Designing an antibody against ferrous iron transport protein A

The target is ferrous iron transport protein A from Bacillota, a small protein associated with bacterial iron uptake. The site consists of strands and their adjoining loops, with a helix alongside, and it mixes nonpolar patches with arginines. Nothing here is measured in the laboratory: all structures and binding outcomes are computational predictions.

The target sequence is: MQSLQIPLSKLEKGESGKVRQLNISSDLRRRLLDLGCIEGTLITYLQASPANDPIAYRIRGSVLALRKDVSDQIFIVKEESL

The starting antibody variable domains are: VH: QVQLQESGAEVMKPGASVKISCKATGYILADSLTEWMKQRPGGGLEYIGEIFPSLDYIYYNEKFKGKATFTADTSSNTAYMQLSSLTSEDSAVYYCARRHSGETYWGQGTTLTVSS VL: DIELTQSPATLSVTPGDSVSLSCRASQSVDDELHWYQQKSHEPPRLLIKYATDLDSGIPSRFSGSGSGTDFTLSINSVETEDFGMYFCGQGFSIPKTFGGGTKLEIK

Co-folded model of the target and the binder:
Amino acid sequence: MQSLQIPLSKLEKGESGKVRQLNISSDLRRRLLDLGCIEGTLITYLQASPANDPIAYRIRGSVLALRKDVSDQIFIVKEESL
Amino acid sequence: QVQLQESGAEVMKPGASVKISCKATGYILADSLTEWMKQRPGGGLEYIGEIFPSLDYIYYNEKFKGKATFTADTSSNTAYMQLSSLTSEDSAVYYCARRHSGETYWGQGTTLTVSS
Amino acid sequence: DIELTQSPATLSVTPGDSVSLSCRASQSVDDELHWYQQKSHEPPRLLIKYATDLDSGIPSRFSGSGSGTDFTLSINSVETEDFGMYFCGQGFSIPKTFGGGTKLEIK
Repeated sequence: MQSLQIPLSKLEKGESGKVRQLNISSDLRRRLLDLGCIEGTLITYLQASPANDPIAYRIRGSVLALRKDVSDQIFIVKEESL
Repeated sequence: QVQLQESGAEVMKPGASVKISCKATGYILADSLTEWMKQRPGGGLEYIGEIFPSLDYIYYNEKFKGKATFTADTSSNTAYMQLSSLTSEDSAVYYCARRHSGETYWGQGTTLTVSS
Repeated sequence: DIELTQSPATLSVTPGDSVSLSCRASQSVDDELHWYQQKSHEPPRLLIKYATDLDSGIPSRFSGSGSGTDFTLSINSVETEDFGMYFCGQGFSIPKTFGGGTKLEIK
């Protein structure tokens, strides 16, 4: 299986990816881990905010606002959707 | 303490519209996801959709597109759901809920009765 | 839409009995299956989140198990306050969906 890790910030609307690495600050990392966001967790791009940053992502049934500096540090393998 | 207070019971005629309110306390509604559910007598729960005001994000279940409209007033920390073109099929208890860190906090429910 | 099928529809038991409630999904929901309790004239109350995790303040006699498509809610030594409706709900796929419920009633 070919897998290319990309930053979460490279997803486009409606796309999803599974987490491979969380290279984020300890504060936000703790919040994501509390939600259960670990390697293999599916993240879906929902919508950009009116100012085009942050972006709404669905993670474990919740919707989170992540700024680009955060989503640049979350690495995923993009999922192929039908 | 987190609480969701819904507006009181409504009795409406077919063809009318109704607006149900959901006032949040203990957190900032604009920065949270608010879900809306329908429960008919003796029936299970149906998910209507969700709104996250500060992200300008709204999702409607296909079954409720055109029936339900979500809005929010950040100054009053209140979410609203409008139901249009009411029929007897709309008679149900409607809940708002907050999803936060996998937890869901429910409002008390708003009973809607649609009758001639 | 992911369909959740709960069984049995009704369980009649005596306080002190131990019971298991089933929820089956039409396709995998990973661990994003939650259990709710609903008493008459009240909103649903979250019991178990993510298949196995007790919500804050829920008695330890409640437990959840399963992943993928088959999930179980267990109540060890039912107490009188446990009678009511139990629903499963999935948050894995939008639209979110709920099971039809299991009524736990006194024998």

Residues are numbered sequentially along each chain, not by an antibody convention. Each candidate is compared with the baseline, the best design so far, which is initially the starting antibody.

What happens with heavy-chain E50->N, S54->T and G102->D? E50 forms a salt bridge with target R58, while S54 grazes target P50 and G102 grazes target L35 and S62. The candidate ranks far lower, with no reliable binding pose. Losing the charge that pairs with R58 is a plausible cause, though the other substitutions may contribute.

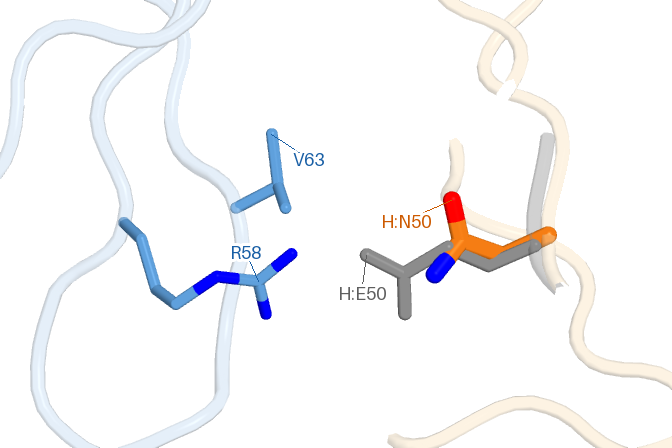
Heavy-chain E50->N is overlaid on the earlier pose near target R58 and V63, with the old side chain gray, the new one orange and target residues blue. The close-ups each come from a single predicted structure, whose polar contacts are dashed; the text goes by what most predictions agree on, which may be fewer bonds.

How does heavy-chain S101->H fare together with light-chain G91->R? S101 lies lightly against target L35 and S62, and G91 just reaches target G61. This pair ranks far lower and cannot be placed with confidence. Both side chains grow, so crowding is possible, and the added arginine may be repelled by this positively charged site.

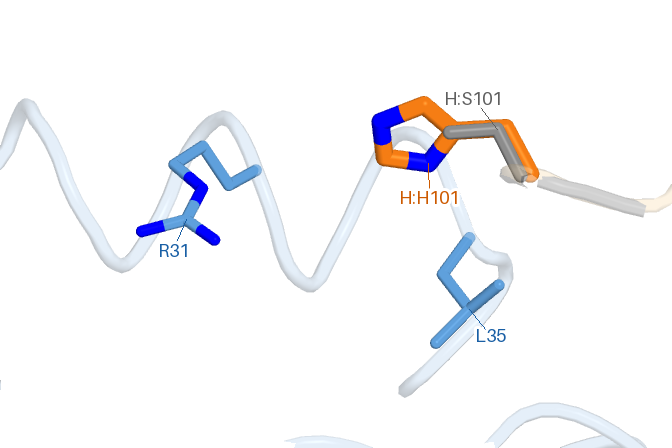
Heavy-chain S101->H is overlaid on the earlier pose near target R31 and L35.

What about light-chain G91->D alone, replacing the same glycine at the edge of target G61? It ranks higher and becomes the baseline. D91 packs against G61, and heavy-chain R99 gains a hydrogen bond to the backbone of target R60. The aspartate may fill a small gap while its negative charge helps position R99.

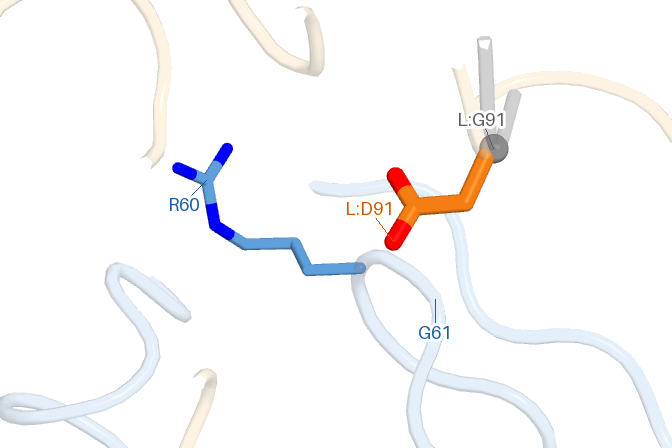
Light-chain G91->D is shown with target R60 and G61.

What does heavy-chain L55->Y do, given that this CDR-H2 leucine rests on target A56 and A65? The ranking is about level, so leucine stays. Tyrosine keeps those contacts and spreads over target Q47, A48, S49, P54 and I55. Smaller gains appear elsewhere, but heavy-chain D56 loses target P50. Evidently a wider footprint need not mean a better fit.

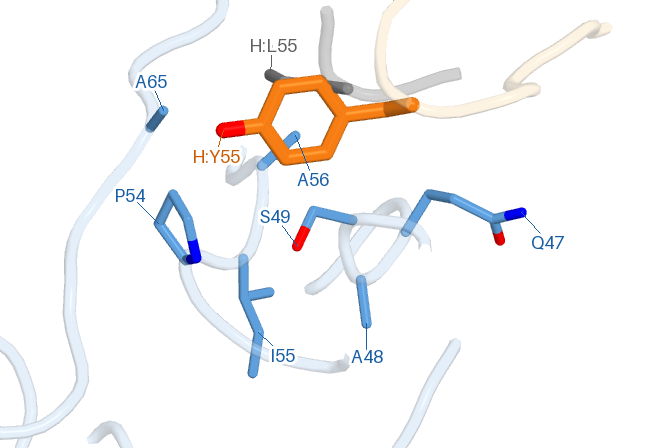
Heavy-chain L55->Y is shown with target Q47, A48, S49, P54, I55, A56 and A65.

How do heavy-chain F52->Y and L55->I combine with light-chain I94->L? F52 sits on target V63, L55 on target A56 and A65, and I94 only brushes target R58. The combination ranks higher, and all three substitutions carry forward. Y52 keeps V63, I55 packs against target S49 and A56 with its backbone bonded to target Q47, and L94 settles against R58. These conservative changes probably refine the fit, but their individual effects are unknown.

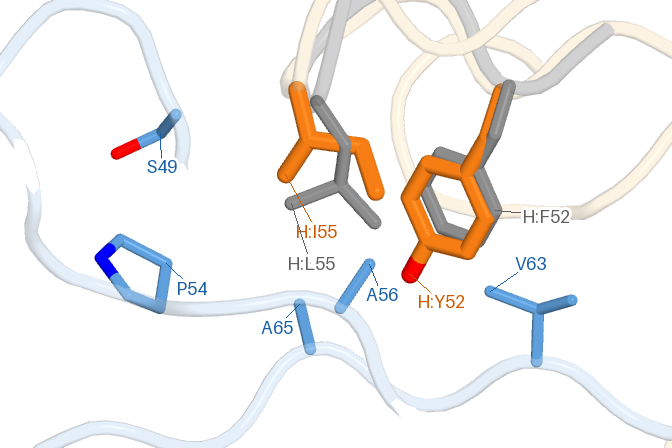
Heavy-chain L55->I and F52->Y are shown with target S49, P54, A56, V63 and A65.

What follows from heavy-chain D56->G and H100->N? D56 contacts target P50 and makes a backbone hydrogen bond to target Q47, while H100 skims target R31. The pair ranks higher, and both enter the baseline. G56 keeps the backbone bond, and N100 has no lasting target contact. Nearby, heavy-chain Y52 gains target A65, and heavy-chain I55 gains target Q47 and P54. Glycine may let CDR-H2 settle more closely, although neither substitution is tested alone.

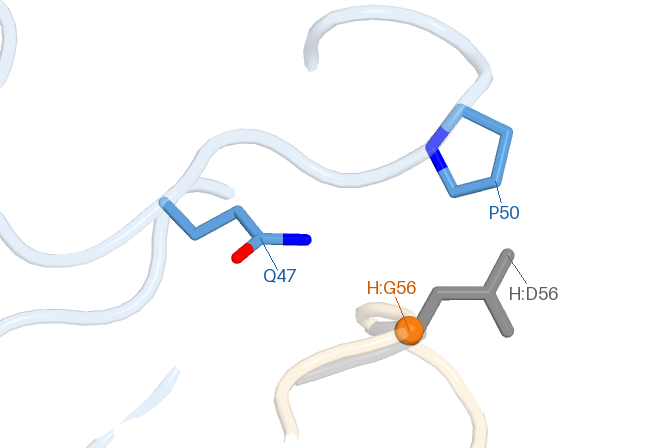
Heavy-chain D56->G is shown with target Q47 and P50.

Where does heavy-chain L33->V with light-chain D91->V and L94->Y place? The old residues pack against target V63, G61 and R58, respectively. It ranks lower. Each replacement keeps its partner, but heavy-chain R99 loses its hydrogen bonds to target S62 and the R60 backbone. This fits the idea that light-chain D91 supports R99, without proving it.

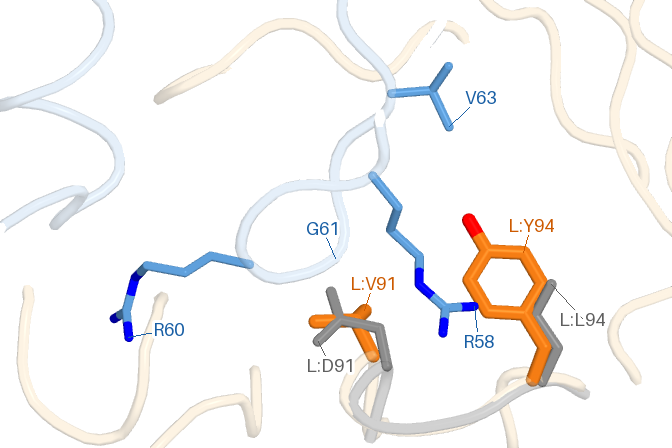
Light-chain D91->V and L94->Y are shown with target R58, R60, G61 and V63.

What is the effect of heavy-chain I55->Y plus light-chain Y50->F? I55 covers target Q47, S49, P54, A56 and A65, while Y50 packs against target R60 and hydrogen-bonds to its backbone. The result ranks far lower. Y55 again spreads widely, but F50, lacking a hydroxyl, keeps only the packing. Heavy-chain R99 and G56 lose their bonds to target R60 and Q47, and heavy-chain Y52 loses A65. Since Y55 is neutral in an earlier baseline, the missing hydroxyl is the likelier cause, though the surrounding loop has since changed.

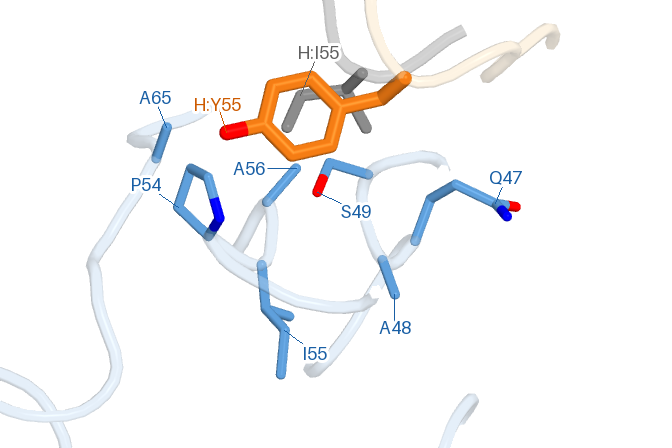
Heavy-chain I55->Y is shown with target Q47, A48, S49, P54, I55, A56 and A65.

And if heavy-chain I55->Y comes with heavy-chain G102->L and light-chain Y50->L? I55 and Y50 start with the contacts just described, and G102 lies at the fringe of target L35 and S62. This candidate also ranks far lower, and its pose is uncertain. Leucine cannot supply the hydrogen bond of Y50, and bulk in place of G102 may crowd CDR-H3.

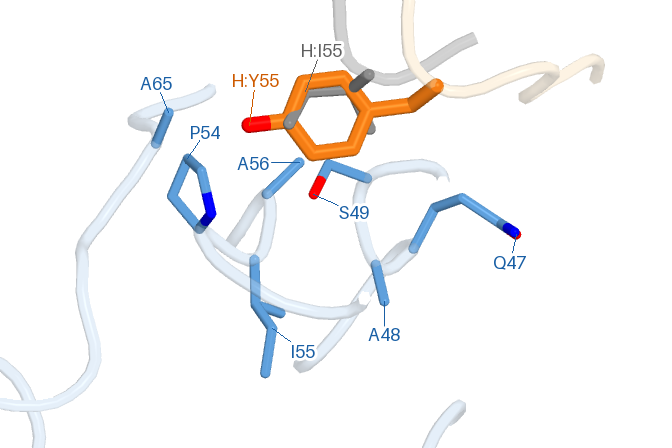
Heavy-chain I55->Y, from this combination, is shown with target Q47, A48, S49, P54, I55, A56 and A65.

How does heavy-chain Y57->V compare, where the tyrosine lies against target L46? It ranks far lower, and no dependable pose emerges. Valine is probably too short to replace the ring. Y57 also hydrogen-bonds to target R58 in the starting design, so its role may go beyond the L46 contact.

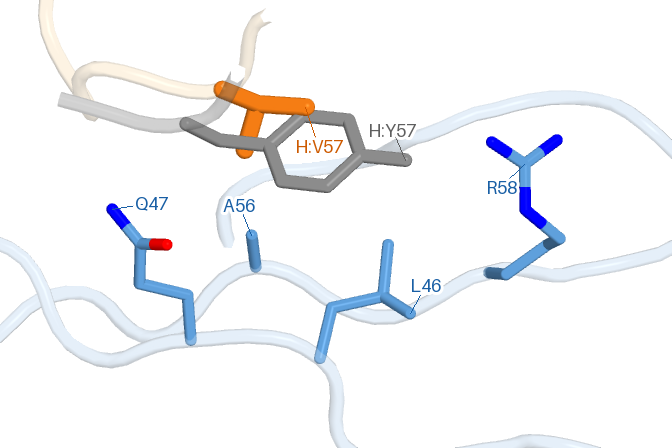
Heavy-chain Y57->V is shown with target L46, Q47, A56 and R58.

What comes of light-chain D31->W, at the CDR-L1 aspartate that forms a salt bridge with target R60? The candidate ranks lower. Tryptophan hardly reaches R60, though heavy-chain S101 gains packing against target L35. That gain apparently cannot repay the lost charge pair.

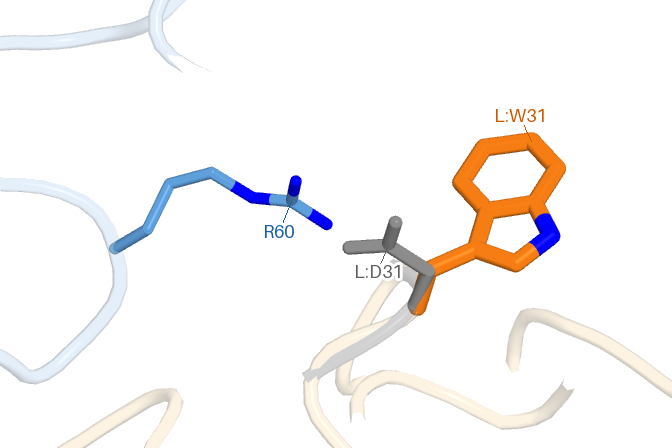
Light-chain D31->W is shown with target R60.

What do heavy-chain G56->H and S101->N do alongside light-chain E32->D? G56 bonds through its backbone to target Q47, and S101 grazes target R31, L35 and S62. E32 packs against target R60 and hydrogen-bonds to the G61 backbone. Together the substitutions rank far lower. H56 keeps its bond and adds target P50, N101 remains peripheral, and heavy-chain I55 loses target P54. D32 loses the G61 bond and most contact with R60, suggesting that reach matters here as well as charge.

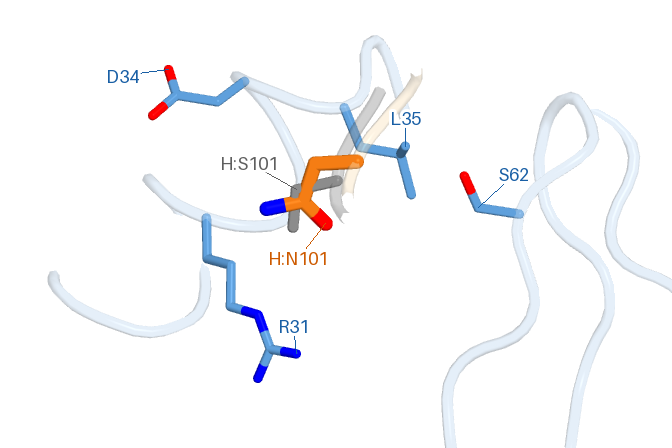
Heavy-chain S101->N is shown with target R31, D34, L35 and S62.

How does heavy-chain L33->M fare with light-chain Y50->F and L94->D? L33 contacts target V63, Y50 packs and hydrogen-bonds at target R60, and L94 leans on target R58. The trio ranks far lower. M33 keeps V63, and D94 even forms a salt bridge with R58. However, F50 again loses the backbone bond, heavy-chain R99 loses its bonds to target R60 and S62, and heavy-chain Y52 loses target A65. The new charge pair seemingly cannot offset the disrupted network.

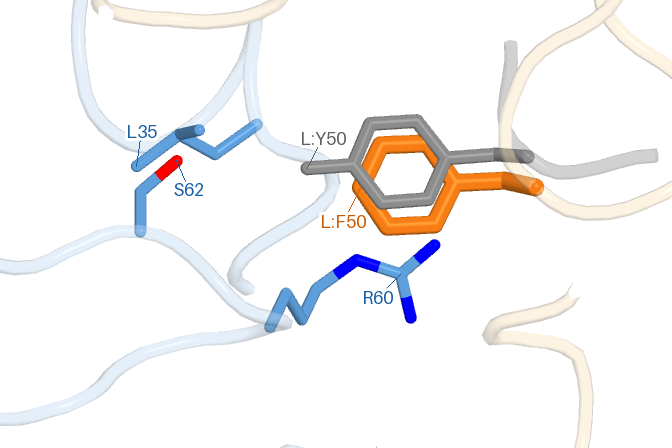
Light-chain Y50->F is shown with target L35, R60 and S62.

What about heavy-chain Y52->N with light-chain D91->N and L94->K? Y52 covers target V63 and A65, D91 meets target G61, and L94 meets target R58. This set ranks far lower and yields no trustworthy pose. It removes a ring from a nonpolar patch, neutralizes an acid and puts positive charge near an arginine, any of which could be responsible.

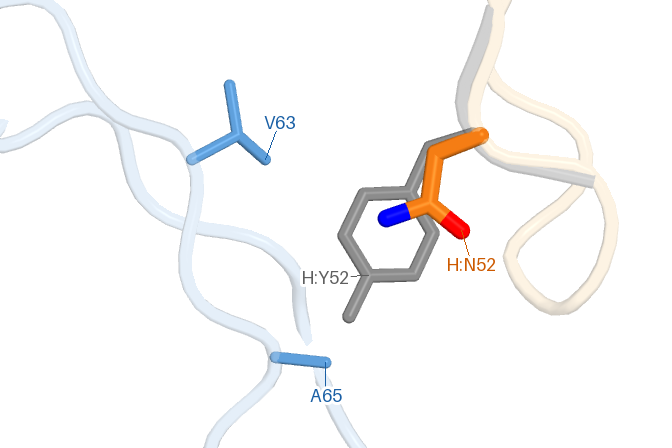
Heavy-chain Y52->N is overlaid on the earlier pose near target V63 and A65.

Where does light-chain D31->N rank, swapping the salt-bridge partner of target R60 for an amide of similar size? It ranks far lower. N31 makes only glancing contact with R60, and heavy-chain R99 lets go of target S62. Both replacements of D31 point to a need for negative charge, though the contacts do not fully explain why asparagine fares worse than tryptophan.

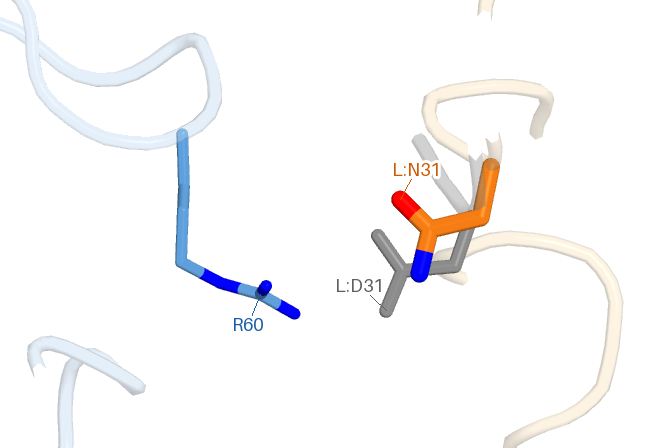
Light-chain D31->N is shown with target R60.

What happens with heavy-chain L33->D and Y52->D? Both original residues pack against target V63, and Y52 also reaches target A65. The pair ranks far lower, without a credible pose. Burying charges against a nonpolar patch is probably costly, even with arginines nearby.

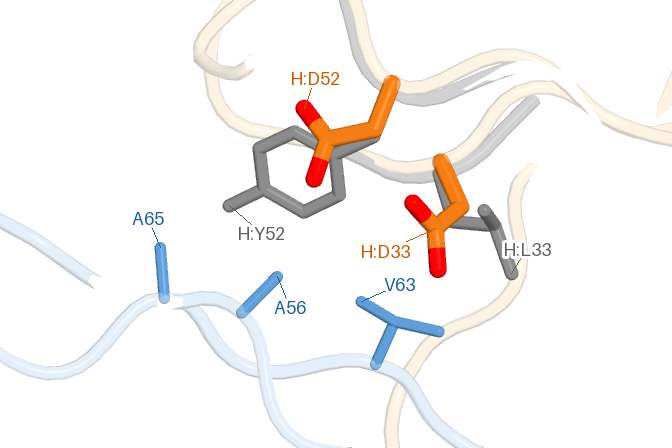
Heavy-chain Y52->D and L33->D are overlaid on the earlier pose near target A56, V63 and A65.

The best design overall carries heavy-chain F52->Y, L55->I, D56->G and H100->N, with light-chain G91->D and I94->L. It ranks far higher than the starting antibody, and its predicted interface is moderately confident.

Its sequence is: VH: QVQLQESGAEVMKPGASVKISCKATGYILADSLTEWMKQRPGGGLEYIGEIYPSIGYIYYNEKFKGKATFTADTSSNTAYMQLSSLTSEDSAVYYCARRNSGETYWGQGTTLTVSS VL: DIELTQSPATLSVTPGDSVSLSCRASQSVDDELHWYQQKSHEPPRLLIKYATDLDSGIPSRFSGSGSGTDFTLSINSVETEDFGMYFCGQDFSLPKTFGGGTKLEIK

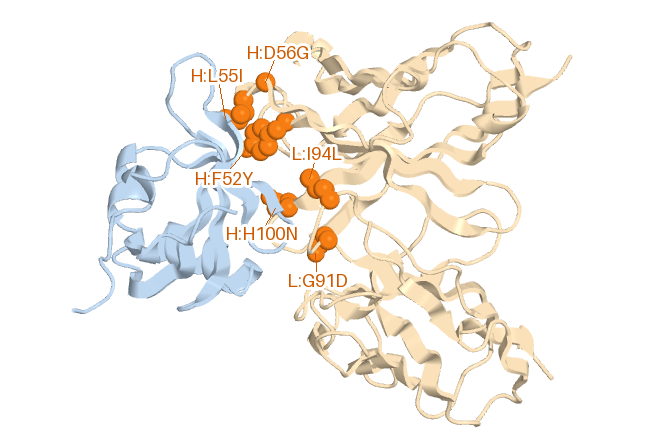
The final complex shows the target in pale blue and the antibody in pale orange, with side chains that differ from the start as orange spheres.

The predictions favor precisely placed acids and hydrogen bonds around the target's arginines. Target R58 pairs with heavy-chain E50 and packs against light-chain L94. The target loop from R60 to S62 is best served by light-chain D31 for charge, E32 for reach, Y50 for its hydroxyl and D91 for packing, together with hydrogen bonds from heavy-chain R99.

On the target's strands, they favor nonpolar and aromatic cover: heavy-chain L33 and Y52 over target V63, heavy-chain I55 over target A56 and A65, and heavy-chain Y57 over target L46, with heavy-chain G56 bonding through its backbone to target Q47.

The clearest changes to avoid are neutralizing light-chain D31 and shrinking heavy-chain Y57, since each is tested alone. Combined substitutions also argue against removing the light-chain Y50 hydroxyl, shortening light-chain E32, enlarging heavy-chain S101 or G102, adding positive charge near the target's arginines, and placing acids over target V63.